The binder covers a surface of FlbD, a flagellar protein from Bacillota, formed by one face of its C-terminal helical region and a neighbouring strand and loop. The binder is an 85-residue minibinder that meets this surface mainly through its first two helices. All structures and outcomes here are computed predictions, and none has been checked by experiment.

Target sequence: MIVLTKLRGERFTLNCDLIETITENPDTTILLTNGSLHIVKEPMQEVIDKTVEFRRRIYRDNISM

Starting binder: SNSFVPFELEIRADLIRDVVEDAMSGEFSPGARRKLLEVLKRQIRAMRREHGRAPARALAREALQMGIDSGDPDVARVALEMLAQ

In silico complex, binder last:
Amino acid sequence: MIVLTKLRGERFTLNCDLIETITENPDTTILLTNGSLHIVKEPMQEVIDKTVEFRRRIYRDNISM
Amino acid sequence: SNSFVPFELEIRADLIRDVVEDAMSGEFSPGARRKLLEVLKRQIRAMRREHGRAPARALAREALQMGIDSGDPDVARVALEMLAQ
């Protein structure tokens, strides 16, 4: 789960495991595998960075056990 | 050309870079280091399952280059093993 910001400023959580595509045109548009679309304030690279950071935390937790 | 980016390829490549950095850090026990190398393998296998052999091989080549650049023979060996599959 990552936290993103709608264009009007409302924050929400998104399941990054469901992300199918990200486009920038010029707003960042995220298509999920369930067919929903989300337009967010964050640049595409920030969505990528947050996703990587989330997955890194998971694997580090798993190897600590 | 549009702004479309292959999301999973970039994500898994960046994640592998973090795994290699963790493995090289000296922070982890030998057992945890082996688990880190399994994380690396899982990224390449998942790419192959989800998007086919060609993008999985691209990811394995990036891992191989990281192993060569860092001087980590275990990362390089794992990457070569994945390229053989």

Each variant makes one edit to the running best, initially the starting binder, and is compared with it.

The binder's Ile11, in helix 1, rests against target Ile48, Thr51, Val52 and Arg55. Is Ile11 to Ala expected to increase affinity for the target?

Result: Yes, a large increase is expected, and this variant becomes the running best. Alanine only grazes target Ile48, Val52 and Arg55, and the binder's Arg12 no longer lies near the like-charged Arg55. Isoleucine probably crowds this spot, so a smaller side chain may let the helix settle better.

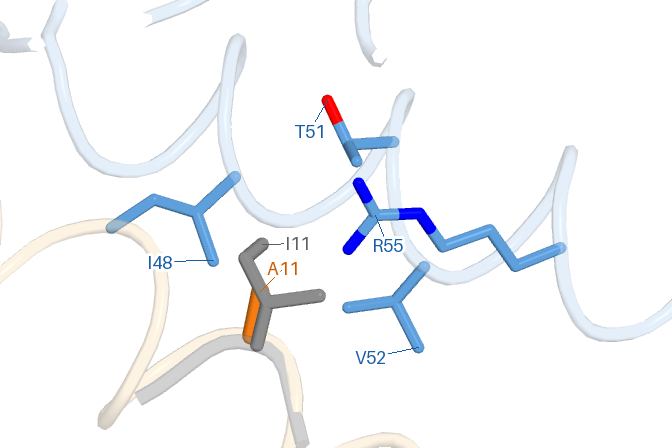
Ile11 to Ala beside target Ile48, Thr51, Val52 and Arg55, with the old side chain gray, the new one orange and the target's residues blue. Dashes in these pictures mark polar contacts in a single prediction; the text goes by what most predictions agree on, which may be fewer bonds.

Phe7, in the binder's helix 1, nestles among target Ile19, Ile22, Ile48 and Thr51. What's the verdict on Phe7 to Val?

Result: Unfavourable, with much weaker predicted binding. Valine still meets target Ile19 and Ile22 but loses Ile48 and Thr51, and a hydrogen bond from the binder's Asp18 backbone to target Tyr59 disappears. Although hydrophobic, valine seems too short to span the pocket.

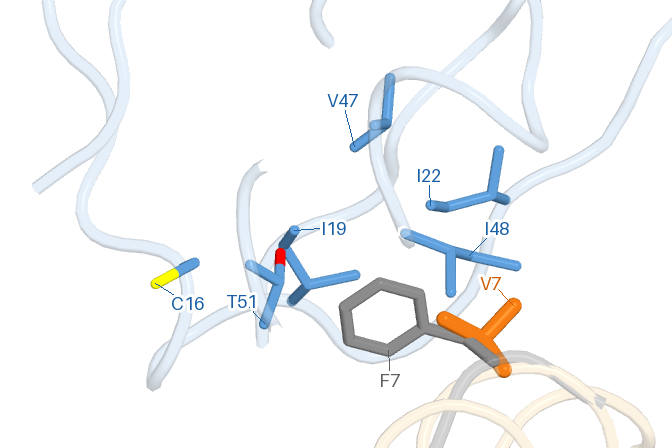
Phe7 to Val among target Ile19, Ile22, Ile48 and Thr51.

The binder's Asp14, in helix 1, touches target Val52 and lies near the like-charged target Asp49. Is the Asp14 to Gln variant predicted to strengthen or weaken binding?

Result: Predicted to weaken it. Glutamine keeps the Val52 contact and removes the pairing of negative charges, but the binder's Arg12 again approaches target Arg55. One repulsion may have been traded for another.

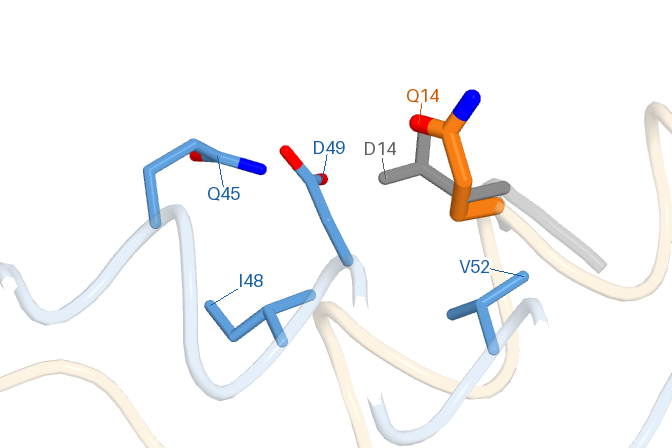
Asp14 to Gln near target Gln45, Ile48, Asp49 and Val52.

Ala32, in the binder's helix 2, just brushes target Ile63. Is predicted binding better after Ala32 to Gln, or not?

Result: Better, yes, and the edit joins Ala11 in the running best. Glutamine forms a hydrogen bond to the backbone of target Ile63. The reach of its amide plausibly explains the gain, which comes even though binder Arg12 moves close to target Arg55.

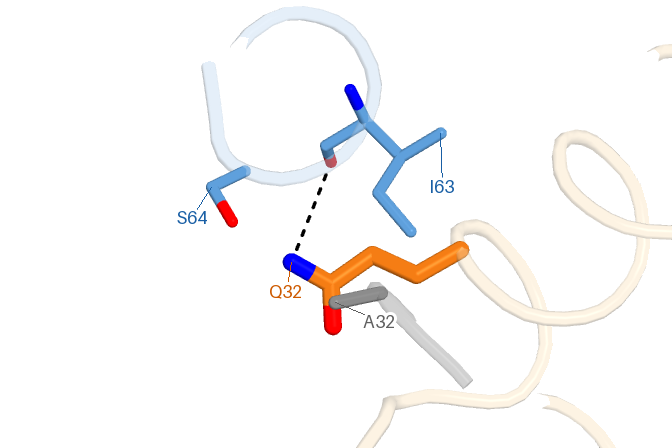
Ala32 to Gln beside target Ile63 and Ser64.

The binder's Phe7 occupies the pocket lined by target Ile19, Ile22, Ile48 and Thr51. Is Phe7 to Lys expected to increase affinity?

Result: No; a large decrease is expected. The variant cannot be placed reliably on the target, so its contacts are unknown. Burying a charge among isoleucines is likely to be costly.

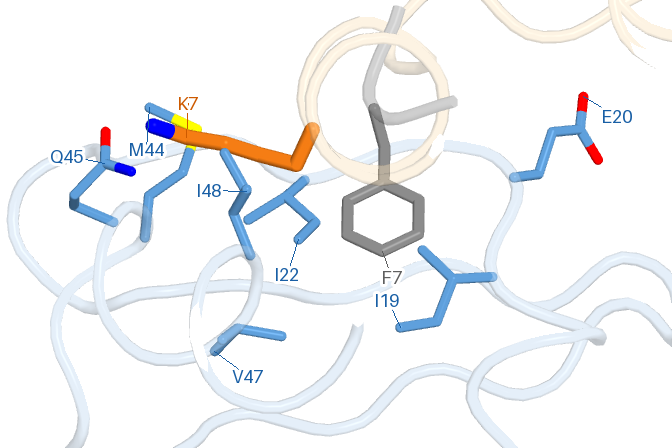
Phe7 to Lys, laid onto the earlier design's pose, near target Ile19, Ile22 and Ile48.

Leu15, in the binder's helix 1, lies against target Val52, Arg55, Arg56 and Tyr59. What's the verdict on Leu15 to Glu?

Result: Unfavourable, with far weaker modelled binding. Glutamate keeps target Val52 and Arg55, even forming a salt bridge with the latter, but loses Arg56 and Tyr59. Binder Gln32 trades its hydrogen bond for packing, while binder Ser3 gains a backbone hydrogen bond with target Glu24. The new polar contacts apparently cannot replace leucine's nonpolar fit.

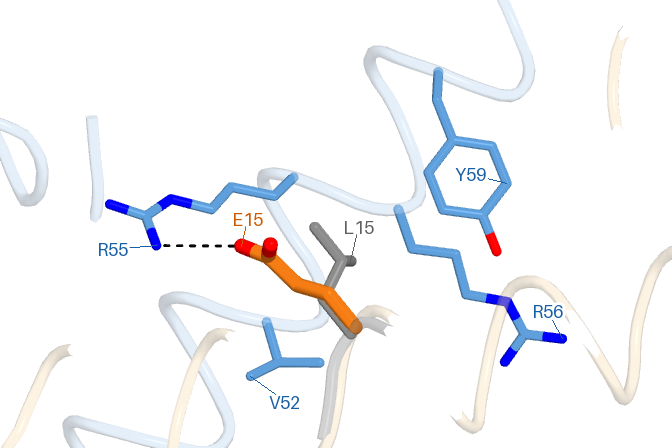
Leu15 to Glu against target Val52, Arg55, Arg56 and Tyr59.

The binder's Leu36, in helix 2, contacts target Tyr59 and Ile63. Is the Leu36 to Phe variant predicted to strengthen or weaken binding?

Result: Predicted to weaken it. The ring keeps both partners, and binder Asp22 and Gln32 gain packing against target Arg60 and Ile63, respectively. However, binder Phe28 loses its hold on Ile63, suggesting that the extra bulk displaces a useful neighbour.

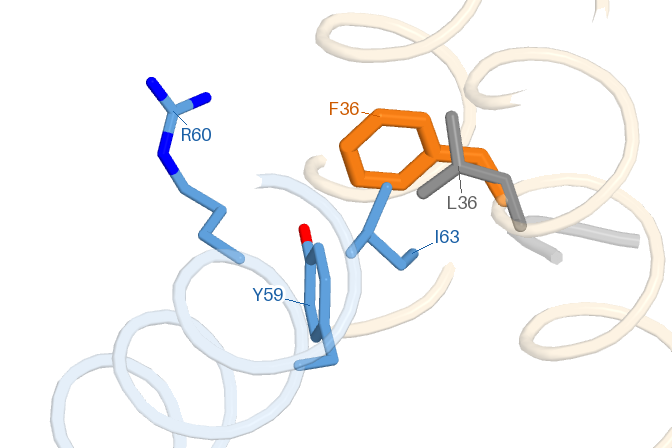
Leu36 to Phe beside target Tyr59, Arg60 and Ile63.

Phe28, in the loop between the binder's first two helices, leans on target Ile63. Is predicted binding better after Phe28 to Ser, or not?

Result: It is predicted to be worse. Serine makes no lasting contact with the target. The salt bridge from binder Glu27 to target Arg60 also goes, as does binder Gln32's hydrogen bond, so the ring may help position this whole region.

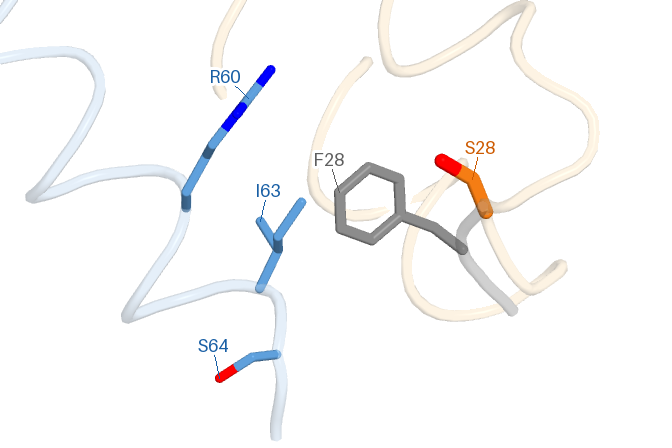
Phe28 to Ser near target Arg60, Ile63 and Ser64.

The binder's Leu15 sits amid target Val52, Arg55, Arg56 and Tyr59. Is Leu15 to Asp expected to increase affinity?

Result: No; a steep drop is expected, and no trustworthy bound arrangement emerges. Together with the glutamate variant, this suggests that the site needs a nonpolar side chain despite the nearby arginines, whose hydrocarbon stems can serve as packing surfaces.

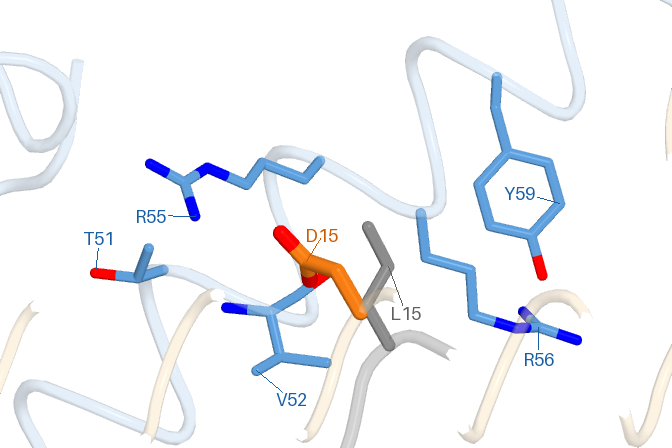
Leu15 to Asp, laid onto the earlier design's pose, near target Val52, Arg55, Arg56 and Tyr59.

Glu8, in the binder's helix 1, forms a salt bridge with target Arg55. What's the verdict on Glu8 to Arg?

Result: Unfavourable, with much weaker computed binding. The new arginine hydrogen-bonds to the backbone of target Ile19 instead. Binder Glu10 loses contact with target Ile48, and binder Gln32 exchanges its hydrogen bond for packing. Giving up the complementary charge pair is the likely main cost.

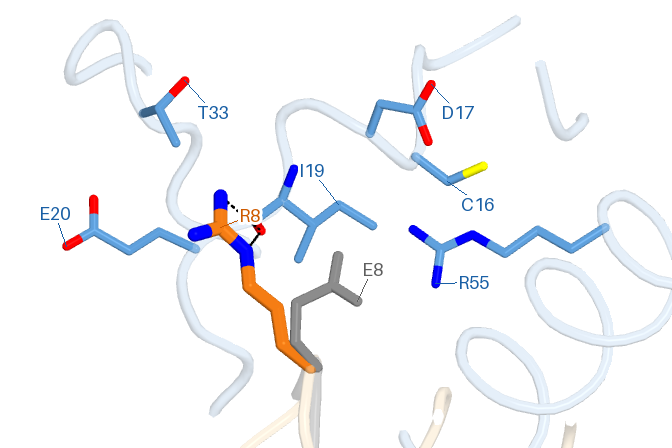
Glu8 to Arg near target Asp17, Ile19, Glu20 and Arg55.

The binder's Lys35, in helix 2, lies along target Ile63. Is the Lys35 to Glu variant predicted to strengthen or weaken binding?

Result: Predicted to weaken it. Glutamate still touches Ile63, and binder Arg12 moves away from target Arg55, but binder Gln32 loses its hydrogen bond. That loss may contribute, since the contact at position 35 itself does not explain the outcome.

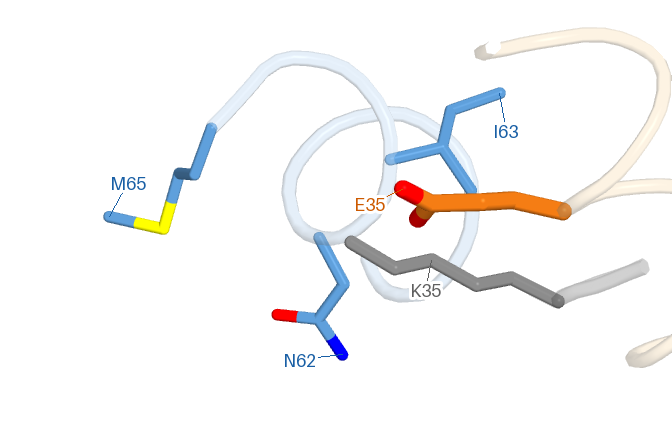
Lys35 to Glu beside target Asn62, Ile63 and Met65.

Phe4, in the binder's N-terminal loop, rests on target Thr21. Is predicted binding better after Phe4 to Tyr, or not?

Result: Not better; it is predicted to stay about the same, and the running best keeps Phe4. Tyrosine finds no consistent partner on the target, which suggests that the Thr21 contact contributes little.

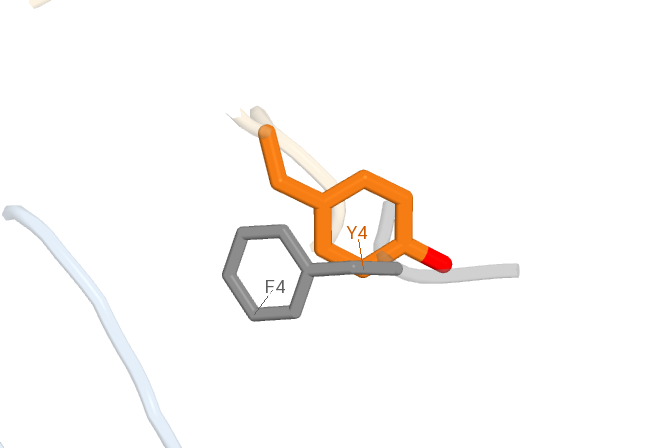
Phe4 to Tyr, with the old binder laid onto the new pose and no target residue close enough to be drawn.

The binder's Gln32, in helix 2, hydrogen-bonds to the backbone of target Ile63. Is Gln32 to Phe expected to increase affinity?

Result: No; a large decrease is expected. The ring presses against Ile63 but cannot make that bond. Hydrogen bonds from the backbones of binder Asp18 and Val19 to target Tyr59 vanish too, along with binder Glu27's salt bridge to target Arg60. Such scattered losses suggest that the ring shifts how the binder sits.

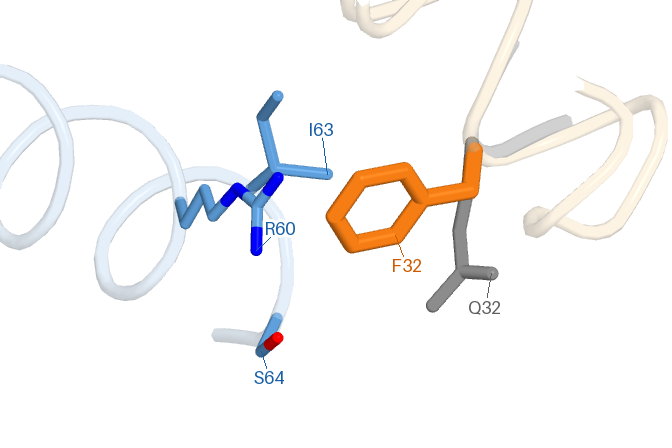
Gln32 to Phe, with the old binder laid onto the new pose, near target Arg60, Ile63 and Ser64.

Asp18, in the binder's helix 1, touches target Arg56 and hydrogen-bonds through its backbone to target Tyr59. What's the verdict on Asp18 to Val?

Result: Favourable: predicted binding improves, and the edit enters the running best. Valine contacts both target Val52 and Arg56, while binder Asp22 gains packing against target Tyr59 and binder Gln32 against target Ile63. Binder Arg12 also leaves the vicinity of target Arg55. Added nonpolar contact and less repulsion probably outweigh two losses: binder Leu15's contact with Arg56 and binder Val19's backbone hydrogen bond to Tyr59.

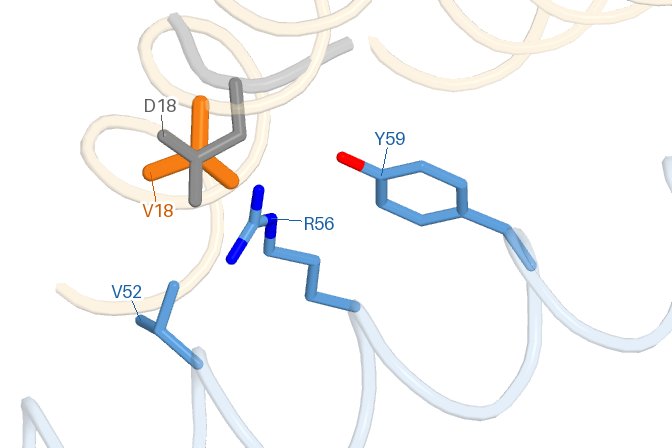
Asp18 to Val beside target Val52, Arg56 and Tyr59.

The ring of the binder's Phe7 contacts target Ile19, Ile22, Ile48 and Thr51. Is the Phe7 to Arg variant predicted to strengthen or weaken binding?

Result: Predicted to weaken it greatly, leaving the binder's placement uncertain. Arginine is large, but like lysine it brings a charge that this mostly nonpolar pocket probably cannot accommodate.

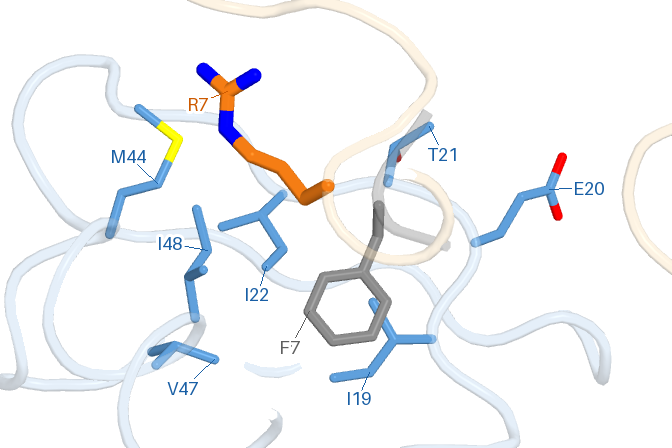
Phe7 to Arg near target Ile19, Ile22, Met44 and Ile48.

Ser3, in the binder's N-terminal loop, makes only glancing contact with target Met44. Is predicted binding better after Ser3 to Asp, or not?

Result: Not better; the prediction is essentially unchanged, so Ser3 stays. Aspartate merely skims target Ile22, Thr23, Glu24 and Met44, probably too loosely to matter.

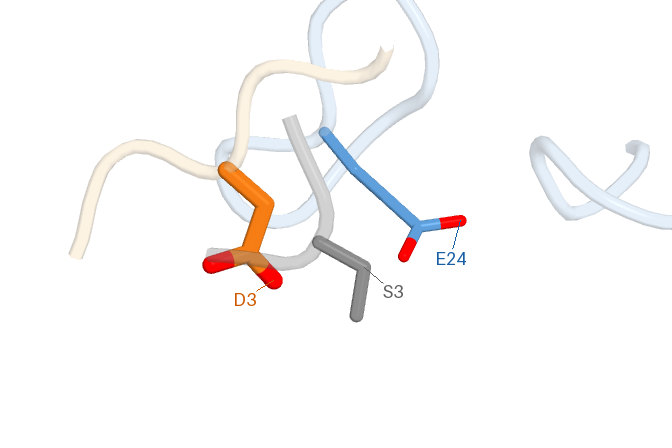
Ser3 to Asp, with the old binder laid onto the new pose, near target Glu24.

The best design overall combines Ile11 to Ala, Asp18 to Val and Ala32 to Gln. It is predicted to bind far better than the starting binder, and its interface is modelled with confidence.

Final binder: SNSFVPFELEARADLIRVVVEDAMSGEFSPGQRRKLLEVLKRQIRAMRREHGRAPARALAREALQMGIDSGDPDVARVALEMLAQ

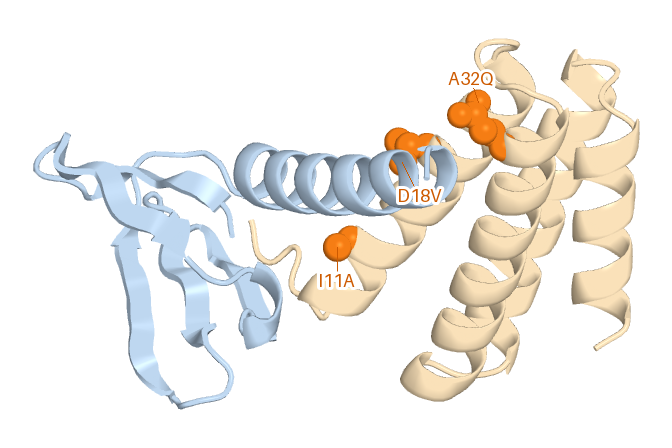
The whole final complex, with the target pale blue, the binder pale orange and the side chains that differ from the start as orange spheres.

Along the binder's helix 1, the predictions favour a large nonpolar side chain at position 7, where phenylalanine fills the target's isoleucine-lined pocket, a small one at 11, leucine at 15 and valine at 18. Acidic residues complement the target's arginines: binder Glu8 pairs with Arg55, Asp22 with Arg56 and Arg60, and Glu27 with Arg60, though of these only Glu8 is tested by an edit.

Around target Tyr59 and Ile63, the predictions favour binder Phe28, Lys35 and Leu36, with glutamine at 32. In the final model Gln32 simply packs against Ile63 while Lys35 hydrogen-bonds to the backbone of target Met65, so the exact bonding there is less certain.

The changes to avoid, by these predictions, are a positive charge or a short side chain at binder position 7, an acid at 15, charge reversal at 8 or 35, glutamine at 14, serine at 28 and phenylalanine at 32 or 36. Positions 3 and 4 appear indifferent to the edits tried.